Design review of a minibinder against a DUF86 domain-containing protein from Micrococcales

Target sequence: MPSNQDRTERWLFDLAVNLDHAAELVGRGHAAYDTDLALRLAFEALCNRVGDLAKRLIAADESRFAHPIWRQAARNRDFGVHYYDRVDEQALWVTVAVSFPELRLHLEE

Starting binder: GYRFFFDPDEDPEAYRRHLLLALRLVLEDFARELREIFRRFRETGDRGAFRRELAAAFRRYIRIFEIYGELFRRRAQ

Here is the predicted structure of the unmutated complex.
């Protein structure tokens, strides 16, 4: 049976993969994000995945994931999916383009 | 609505920092788009396309900058 340590390392690996995918999509540029619905939906999905993984990591090892950034990432997964206005679209860009790279740095700690 | 990664009420300094960094990325894209518009004009001499492309770029980015202004005013309080 997988240990708590084994699940944690698997979730950290999954998180790194998702954050790297996010960085690649951000690399397409803000203009692409602003004009491509499929890209905006991908950003929403990535936020939900990252938030869920952060929540699992905290639950598995609260002391290891005590830095506030983990709780902040975990809360970020509660998006409404039925309507995004123009402000919400830019807030999502800020999260994925800026906040995710900062979270990525904490994987190395 | 959407909840920011950094809540302006919990961590206003991080909120502003992330908005400024994101705005810089938007400004870099705007500058890149303008350079491309000027490049096409130099290559083609097409004044009509140049005028249309420039107007469209300014209309789009003005709206984006207005949204960031709103984000700085409302969510930073």
């Amino acid at each position: 049976m997988p240990s708590n340590q084994d699940r944690t390392e698997r979730w950290l690996f999954d998180l790194a993969v998702n954050l790297d995918h996010a960085a690649e999509l951000v690399g397409r540029g803000h203009a692409a994000y602003d004009t491509d619905l499929a890209l905006r939906l991908a950003f929403e999905a990535l936020c939900n995945r990252v938030g869920d993984l952060a929540k699992r990591l905290i639950a598995a090892d609260e002391s290891r994931f005590a830095h506030p950034i983990w709780r902040q990432a975990a809360r970020n997964r509660d998006f409404g999916v039925h309507y995004y206005d123009r402000v919400d679209e830019q807030a999502l860009w800020v999260t994925v383009a800026v906040s995710f790279p900062e979270l990525r740095l904490h994987l190395e700690e | 609505g959407y909840r920011f990664f950094f809540d302006p009420d919990e961590d206003p300094e991080a909120y502003r920092r992330h908005l400024l960094l994101a705005l810089r990325l938007v400004l870099e894209d705007f500058a890149r788009e303008l350079r491309e518009i000027f490049r096409r004009f130099r290559e083609t001499g097409d004044r009509g396309a140049f005028r249309r492309e420039l107007a469209a770029a300014f209309r789009r980015y003005i709206r984006i900058f207005e949204i960031y202004g709103e984000l700085f005013r409302r969510r930073a309080q």

Every structure and binding effect described here is a computed prediction, and nothing has been measured.

The first round changes binder arginine 17 to asparagine, histidine 18 to valine and isoleucine 64 to histidine. Computed binding goes down sharply, and the starting design remains the incumbent. The variant has no reliable pose, so only the old contacts can be read. Arg17 forms a salt bridge with the target's Glu102, His18 hydrogen bonds to its Ser99 and Glu102, and Ile64 rests against its His30. Asparagine has no charge and valine no polar side chain, so weaker pairing with Glu102 is a plausible cause.

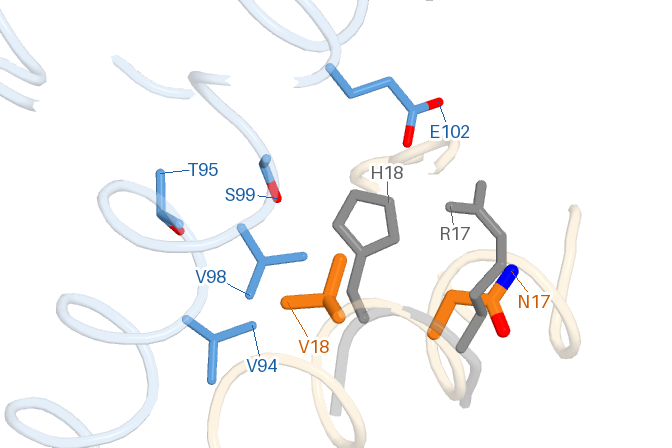
Histidine 18 to valine and arginine 17 to asparagine, laid onto the earlier pose near target Val98, Ser99 and Glu102, with old side chains gray, new ones orange and target residues blue. The close-ups each come from a single predicted structure, whose polar contacts are dashed; a bond that most other predictions lack is treated as absent in the text.

Next, arginine 17 to histidine is paired with aspartate 29 to isoleucine. The model finds this variant far less likely to bind and cannot place it with confidence. The incumbent's Asp29, on the first helix, hydrogen bonds to the backbone of target His30 and Ala31, which an isoleucine side chain cannot do. The shorter, mostly neutral histidine is also an unlikely substitute in the salt bridge to target Glu102. Either loss could matter.

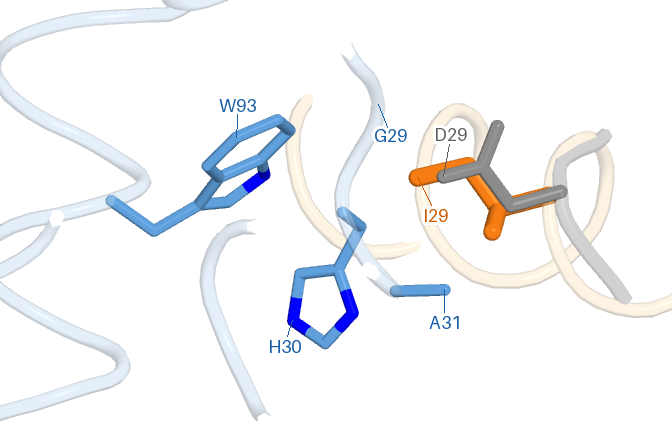
Aspartate 29 to isoleucine, laid onto the earlier pose beside target Gly29, His30 and Ala31.

Arginine 3 to proline, alanine 22 to glycine and isoleucine 67 to serine together are predicted to stabilize the complex, and all three enter the incumbent. In the binder's N-terminal loop, Arg3 sits close to the like-charged target Arg75, whereas Pro3 removes that charge and makes a backbone hydrogen bond to target Asn76. Gly22 gives up Ala22's packing on target Val94, and Ser67 keeps contact with target Val87 and Gln90 but leaves Arg86. Binder Glu70 and Leu71 gain contacts with Val87 and Gln90, respectively. Less repulsion and a closer fit may both contribute.

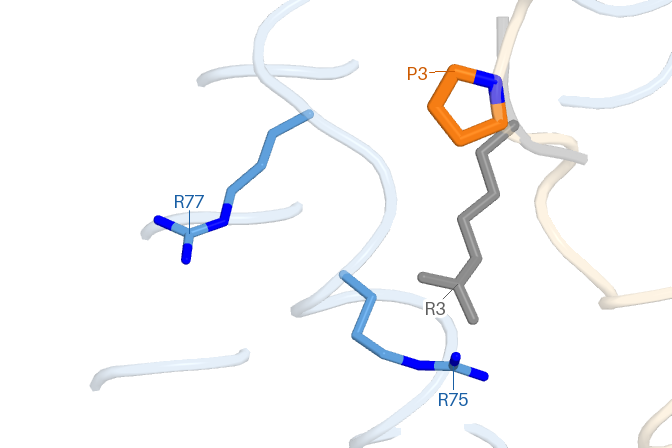
Arginine 3 to proline, with target Arg75 and Arg77.

With aspartate 7 to glutamate and leucine 71 to phenylalanine, predicted affinity decreases and the incumbent stays. Binder residue 7 only grazes the target in either form, and Phe71 covers the same target Val87, Gln90 and Ala91 as leucine. Farther away, binder Tyr2 loses its hydrogen bonds to target Asn76 and Asp88. The larger ring may disturb the neighboring loop, though the local contacts do not explain the decline.

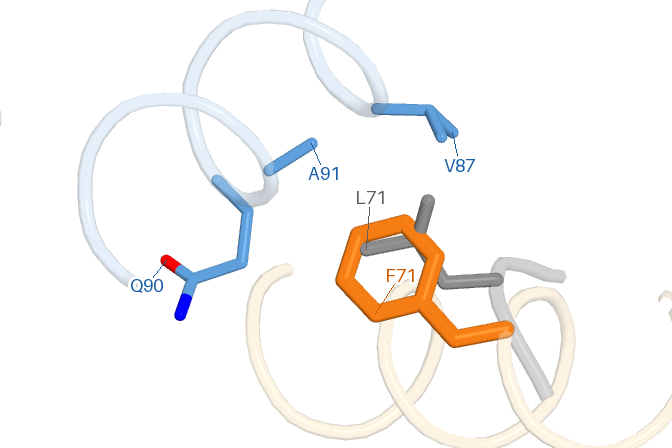
Leucine 71 to phenylalanine, against target Val87, Gln90 and Ala91.

The following round makes the replacements phenylalanine 4 to serine, leucine 25 to isoleucine and arginine 63 to histidine. Computed binding is about level, so none is kept. Ser4 abandons the ring's packing on target Ala91 and Val94, while Ile25 settles against target Trp93 and His63 retains the contact with target Arg86. Either the ring is dispensable or the other changes offset its loss.

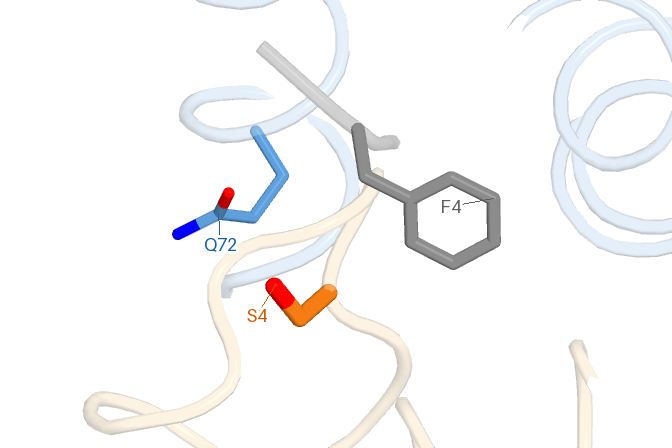
Phenylalanine 4 to serine near target Gln72, with the old binder laid onto the new pose.

Phenylalanine 4 to tyrosine, leucine 25 to phenylalanine and tyrosine 68 to glutamate are predicted to destabilize the complex severely, and are dropped. Phe25 gains packing on target Trp93 and Val98, but binder residues 4 and 68 both lose target Val94, although Glu68 still hydrogen bonds to target Gln90. Binder Tyr2 also loses contacts. Since serine was tolerated at position 4, suspicion falls more on putting a carboxylate where Tyr68 covered a nonpolar surface.

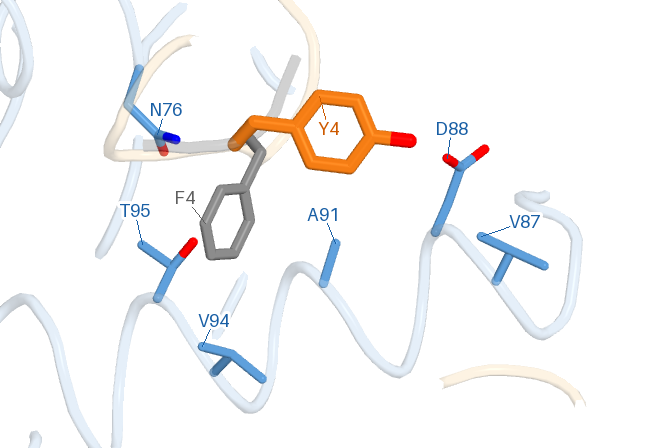
Phenylalanine 4 to tyrosine, with target Asn76, Ala91, Val94 and Thr95.

Changing tyrosine 2 to phenylalanine, histidine 18 to arginine and arginine 63 to proline leaves predicted affinity roughly unchanged, and the incumbent stands. Phe2 drifts away from target Asn76, Phe79 and Asp88, and Pro63 only brushes target Arg86. Arg18 trades histidine's hydrogen bonds for a salt bridge to target Glu102 and a hydrogen bond to target Gln72, while still lying on Val98. A positive hydrogen bond donor seems acceptable here, and Tyr2's contacts appear not to be essential.

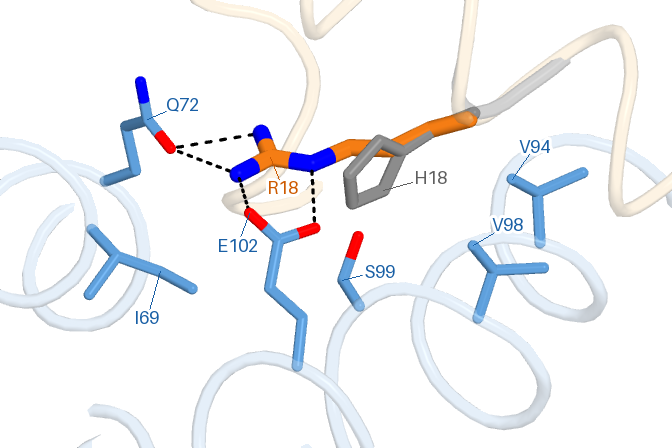
Histidine 18 to arginine, among target Gln72, Val98, Ser99 and Glu102.

Aspartate 7 to glutamate returns, now with aspartate 29 to glutamate and isoleucine 64 to lysine. This variant is less likely to bind, by the model, and is set aside. Glu7 remains peripheral, Glu29 hydrogen bonds to the backbone of target His30 and Ala31, and Lys64 gains a salt bridge to target Asp34 and a hydrogen bond to His30. However, Ile64's packing on target Gln90 disappears, as do binder Tyr2's hydrogen bonds. An exposed salt bridge may be poor compensation for nonpolar packing.

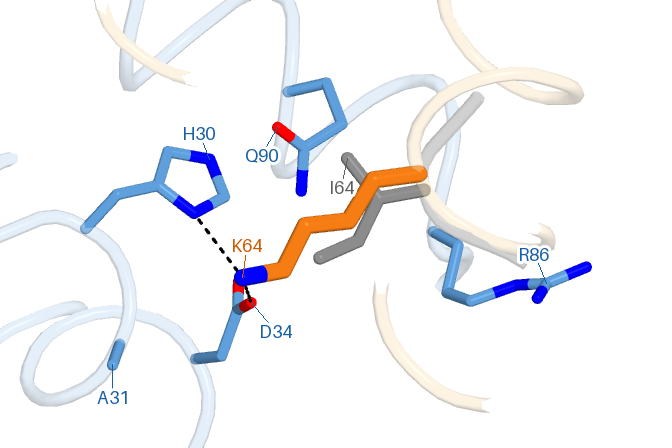
Isoleucine 64 to lysine, with target His30, Asp34 and Gln90.

Computed binding is next tested with glutamate 10 to aspartate, histidine 18 to glutamate and serine 67 to isoleucine. It goes down steeply, and the incumbent is retained. The shorter Asp10 keeps a salt bridge to target Arg71 but loses the one to Arg75. Glu18 still hydrogen bonds to target Ser99, yet places a negative charge beside Glu102, a likely penalty given that arginine was tolerated. Ile67 regains target Arg86, with no evident benefit.

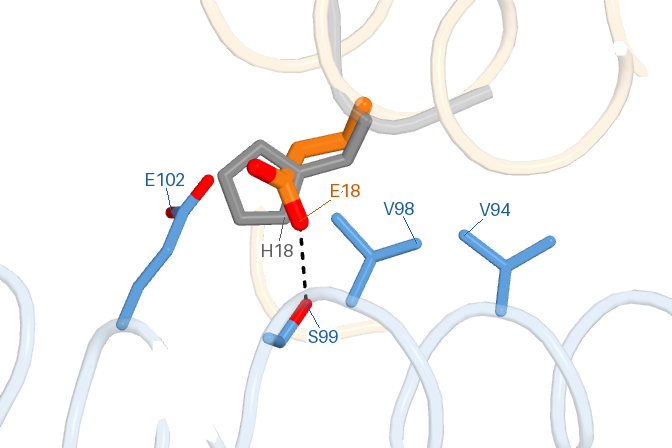
Histidine 18 to glutamate, beside target Val98, Ser99 and Glu102.

For tyrosine 2 to proline, glutamate 10 to tyrosine and isoleucine 64 to lysine, predicted affinity decreases, so nothing carries forward. Pro2 retains only target Asp88 from tyrosine's broad footprint. Tyr10 replaces the salt bridges to target Arg71 and Arg75 with a hydrogen bond to Arg71 and packing on Gln72. Lys64 again pairs with target Asp34 and leaves Gln90, though its own effect cannot be separated from the others.

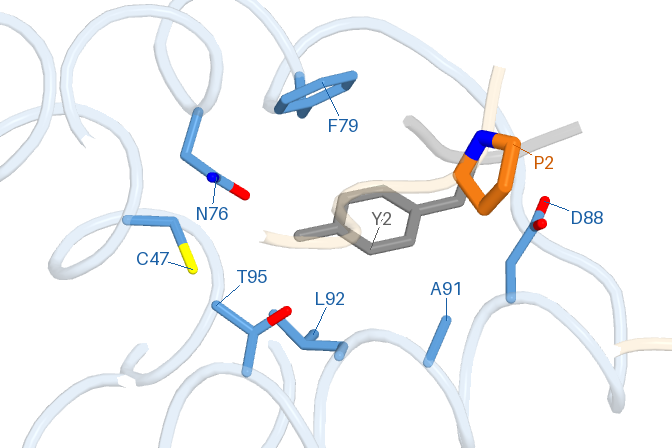
Tyrosine 2 to proline, with target Asn76, Phe79, Asp88 and Leu92.

Another round combines alanine 14 to glutamate, phenylalanine 30 to glutamine and arginine 63 to tryptophan. Computed binding goes up, making this the incumbent. Trp63, on the second helix, lies against target Arg86 as arginine did, but an aromatic ring suits a guanidinium group better than another positive charge does. That reading is tentative, since histidine and proline also removed the charge in rounds with no net gain. Binder Gln30 has no steady contact, and Glu14 even approaches the like-charged target Glu102. Elsewhere, binder Phe5 gains target Leu103 and binder Val26 gains target Trp93.

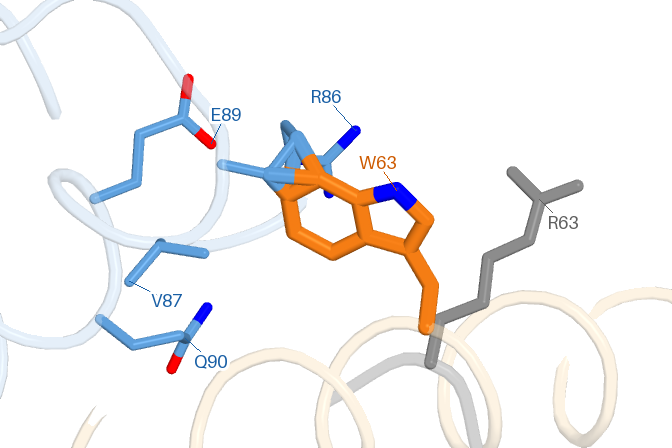
Arginine 63 to tryptophan, next to target Arg86, Val87 and Gln90.

Glycine 22 to aspartate, together with glutamate 33 to arginine, makes the design much less likely to bind in the model, and both are discarded. No dependable pose emerges. The incumbent's Gly22 faces target Trp93, Val94 and Val98, a nonpolar patch that accepted alanine but would probably crowd aspartate and strip it of water. Binder Glu33 only skims target Ala31, so the contacts say little about its charge reversal.

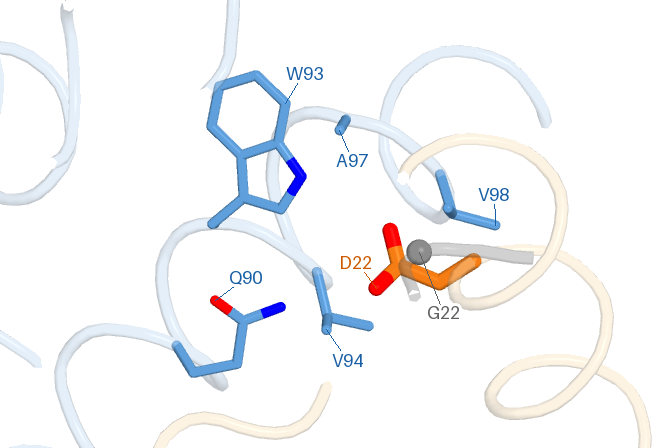
Glycine 22 to aspartate, facing target Trp93, Val94 and Val98.

Arginine 17 to asparagine is tried again, alongside aspartate 29 to methionine and leucine 71 to glutamine. Predicted affinity decreases drastically, the pose is uncertain, and the incumbent holds. The replacements remove the charge that pairs with target Glu102, the carboxylate that meets the backbone of target Ala31, and the nonpolar side chain covering target Val87 and Ala91. Any of these could be responsible.

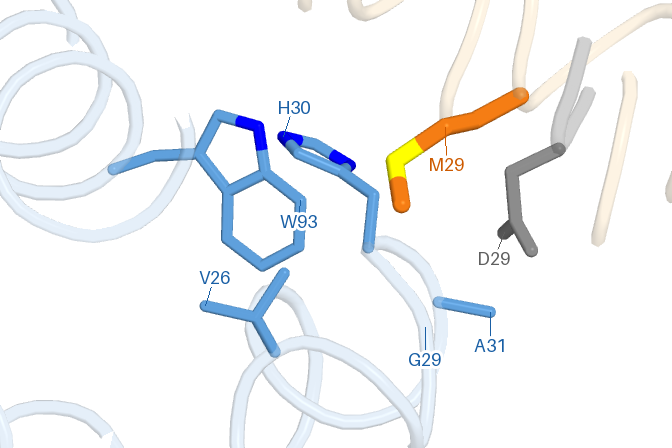
Aspartate 29 to methionine, near target Gly29, His30 and Ala31.

Glycine 1 to phenylalanine, proline 3 to leucine and serine 67 to tryptophan follow. They are predicted to destabilize the complex greatly and are not adopted. Phe1, Leu3 and Trp67 all converge on target Ala91, and Trp67 adds a hydrogen bond to target Asp88. Meanwhile binder residue 3 leaves target Phe79, Tyr68 loses target Val94, and Val26 loses target Trp93. The added bulk may lever the helices out of their seat.

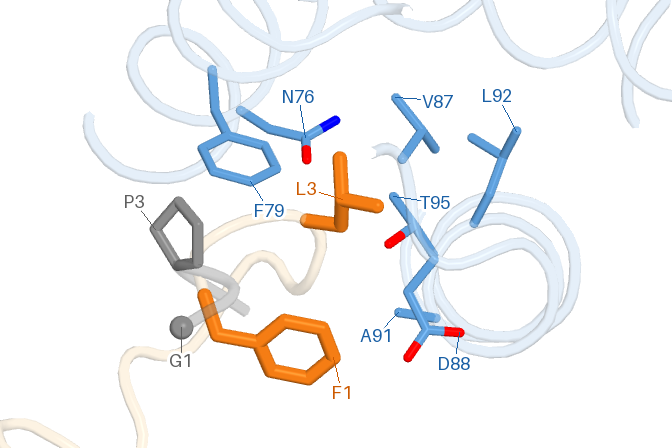
Proline 3 to leucine and glycine 1 to phenylalanine near target Phe79, Asp88 and Ala91, with the old binder laid onto the new pose.

When glutamate 33 to lysine, serine 67 to threonine and arginine 74 to threonine are introduced, computed binding goes down and the incumbent is unchanged. The binder adopts a different pose, with Thr67 on target Leu37, Ala38 and Leu41 instead of Val87 and Gln90. Thr74 lacks arginine's salt bridge to target Asp88, and Lys33 makes only a glancing contact. With the whole binder moved, no single replacement explains the result.

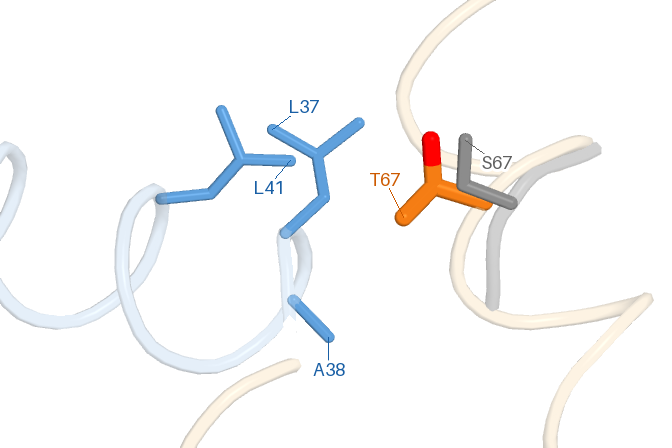
Serine 67 to threonine by target Leu37, Ala38 and Leu41, with the old binder laid onto the new pose.

Glutamate 10 to proline, valine 26 to threonine and arginine 60 to leucine yield a design that is less likely to bind, by the model, and it is passed over. Pro10 loses the salt bridge to target Arg75. Thr26 hydrogen bonds to target Trp93 where valine packed against it, and Leu60 moves from target Thr35 to Ala31 and Asp34. The pose shifts and binder Phe5 loses target Ile69 and Gln72, suggesting that Glu10 may help hold the loop in place.

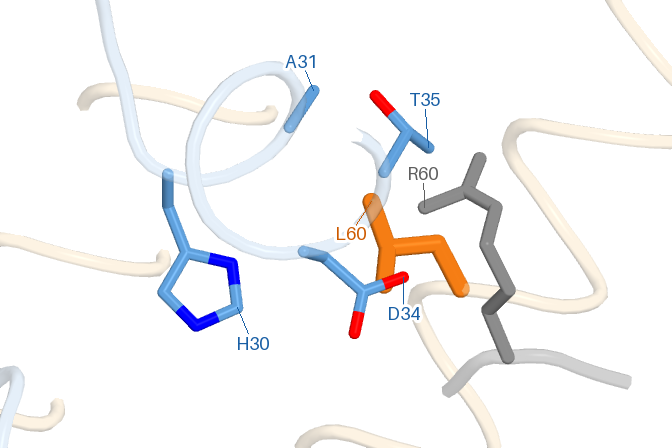
Arginine 60 to leucine, with target Ala31, Asp34 and Thr35.

With phenylalanine 4 to leucine and alanine 31 to proline, predicted affinity increases, and both join the incumbent. Leu4 preserves the packing on target Ala91 and Val94 and adds a backbone hydrogen bond to target Asn76, perhaps because the smaller side chain lets the loop sit closer. Binder Pro31 has no steady target contact but may reshape the first helix, where Gly22, Leu25 and Glu33 gain contacts with target Trp93 or Ala31. The gain comes despite binder Arg74 losing its salt bridge to target Asp88.

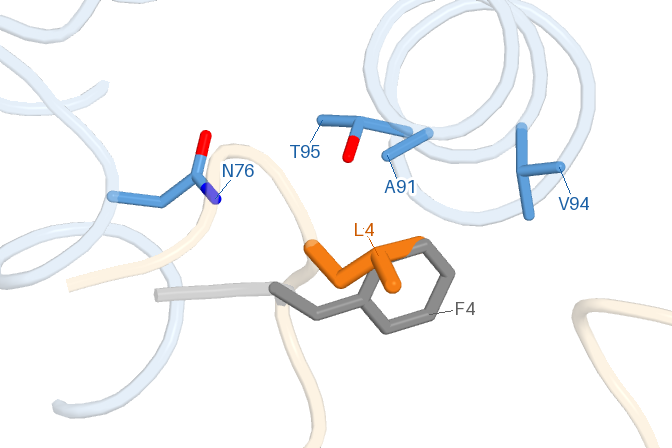
Phenylalanine 4 to leucine, with target Asn76, Ala91 and Val94.

Phenylalanine 5 to tryptophan and phenylalanine 6 to leucine leave computed binding essentially where it was, and neither is kept. Trp5 occupies the same target pocket, reaching Val50 and adding a backbone hydrogen bond to Arg75 but giving up Ile69 and Asn76. Leu6 loosens its hold on target Gln72, and binder His18 loses its hydrogen bond to target Glu102. Gains and losses may cancel.

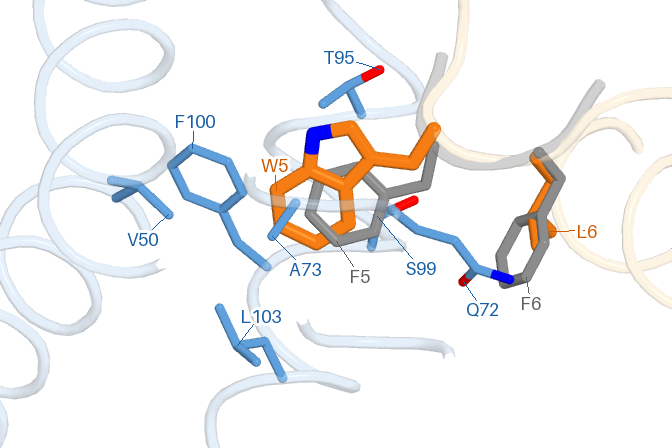
Phenylalanine 5 to tryptophan and phenylalanine 6 to leucine, with target Val50, Gln72, Phe100 and Leu103.

The best design overall is therefore the incumbent carrying Pro3, Leu4, Glu14, Gly22, Gln30, Pro31, Trp63 and Ser67. Its interface is confidently modelled, and its predicted binding is far better than the starting design's.

Final binder: GYPLFFDPDEDPEEYRRHLLLGLRLVLEDQPRELREIFRRFRETGDRGAFRRELAAAFRRYIWIFESYGELFRRRAQ

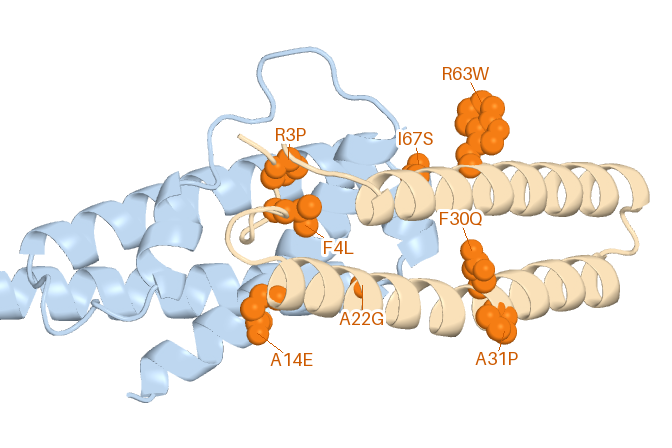
The whole final complex, with the target pale blue, the binder pale orange and side chains that differ from the start as orange spheres.

The predictions favor a binder whose N-terminal loop hydrogen bonds through its backbone to target Asn76, with proline at position 3, leucine at 4 and an aromatic ring at 5 in the pocket lined by target Ala73, Thr95, Phe100 and Leu103. Glutamate at binder position 10 suits target Arg75. On the first helix, they favor arginine at 17 and histidine or arginine at 18 facing target Glu102, a very small residue at 22 over Trp93 and Val94, and aspartate at 29 against the backbone of His30 and Ala31. On the second helix, they favor tryptophan at 63 against target Arg86, isoleucine at 64, serine at 67, and tyrosine at 68 and leucine at 71 over target Val87, Gln90 and Val94.

The predictions argue against acids at binder positions 18, 22 and 68, nonpolar residues at 29, lysine at 64, larger side chains at 67, and removing Arg17. Because every round changed several residues, these preferences are inferences from combinations, and extra contacts alone often failed to improve computed binding.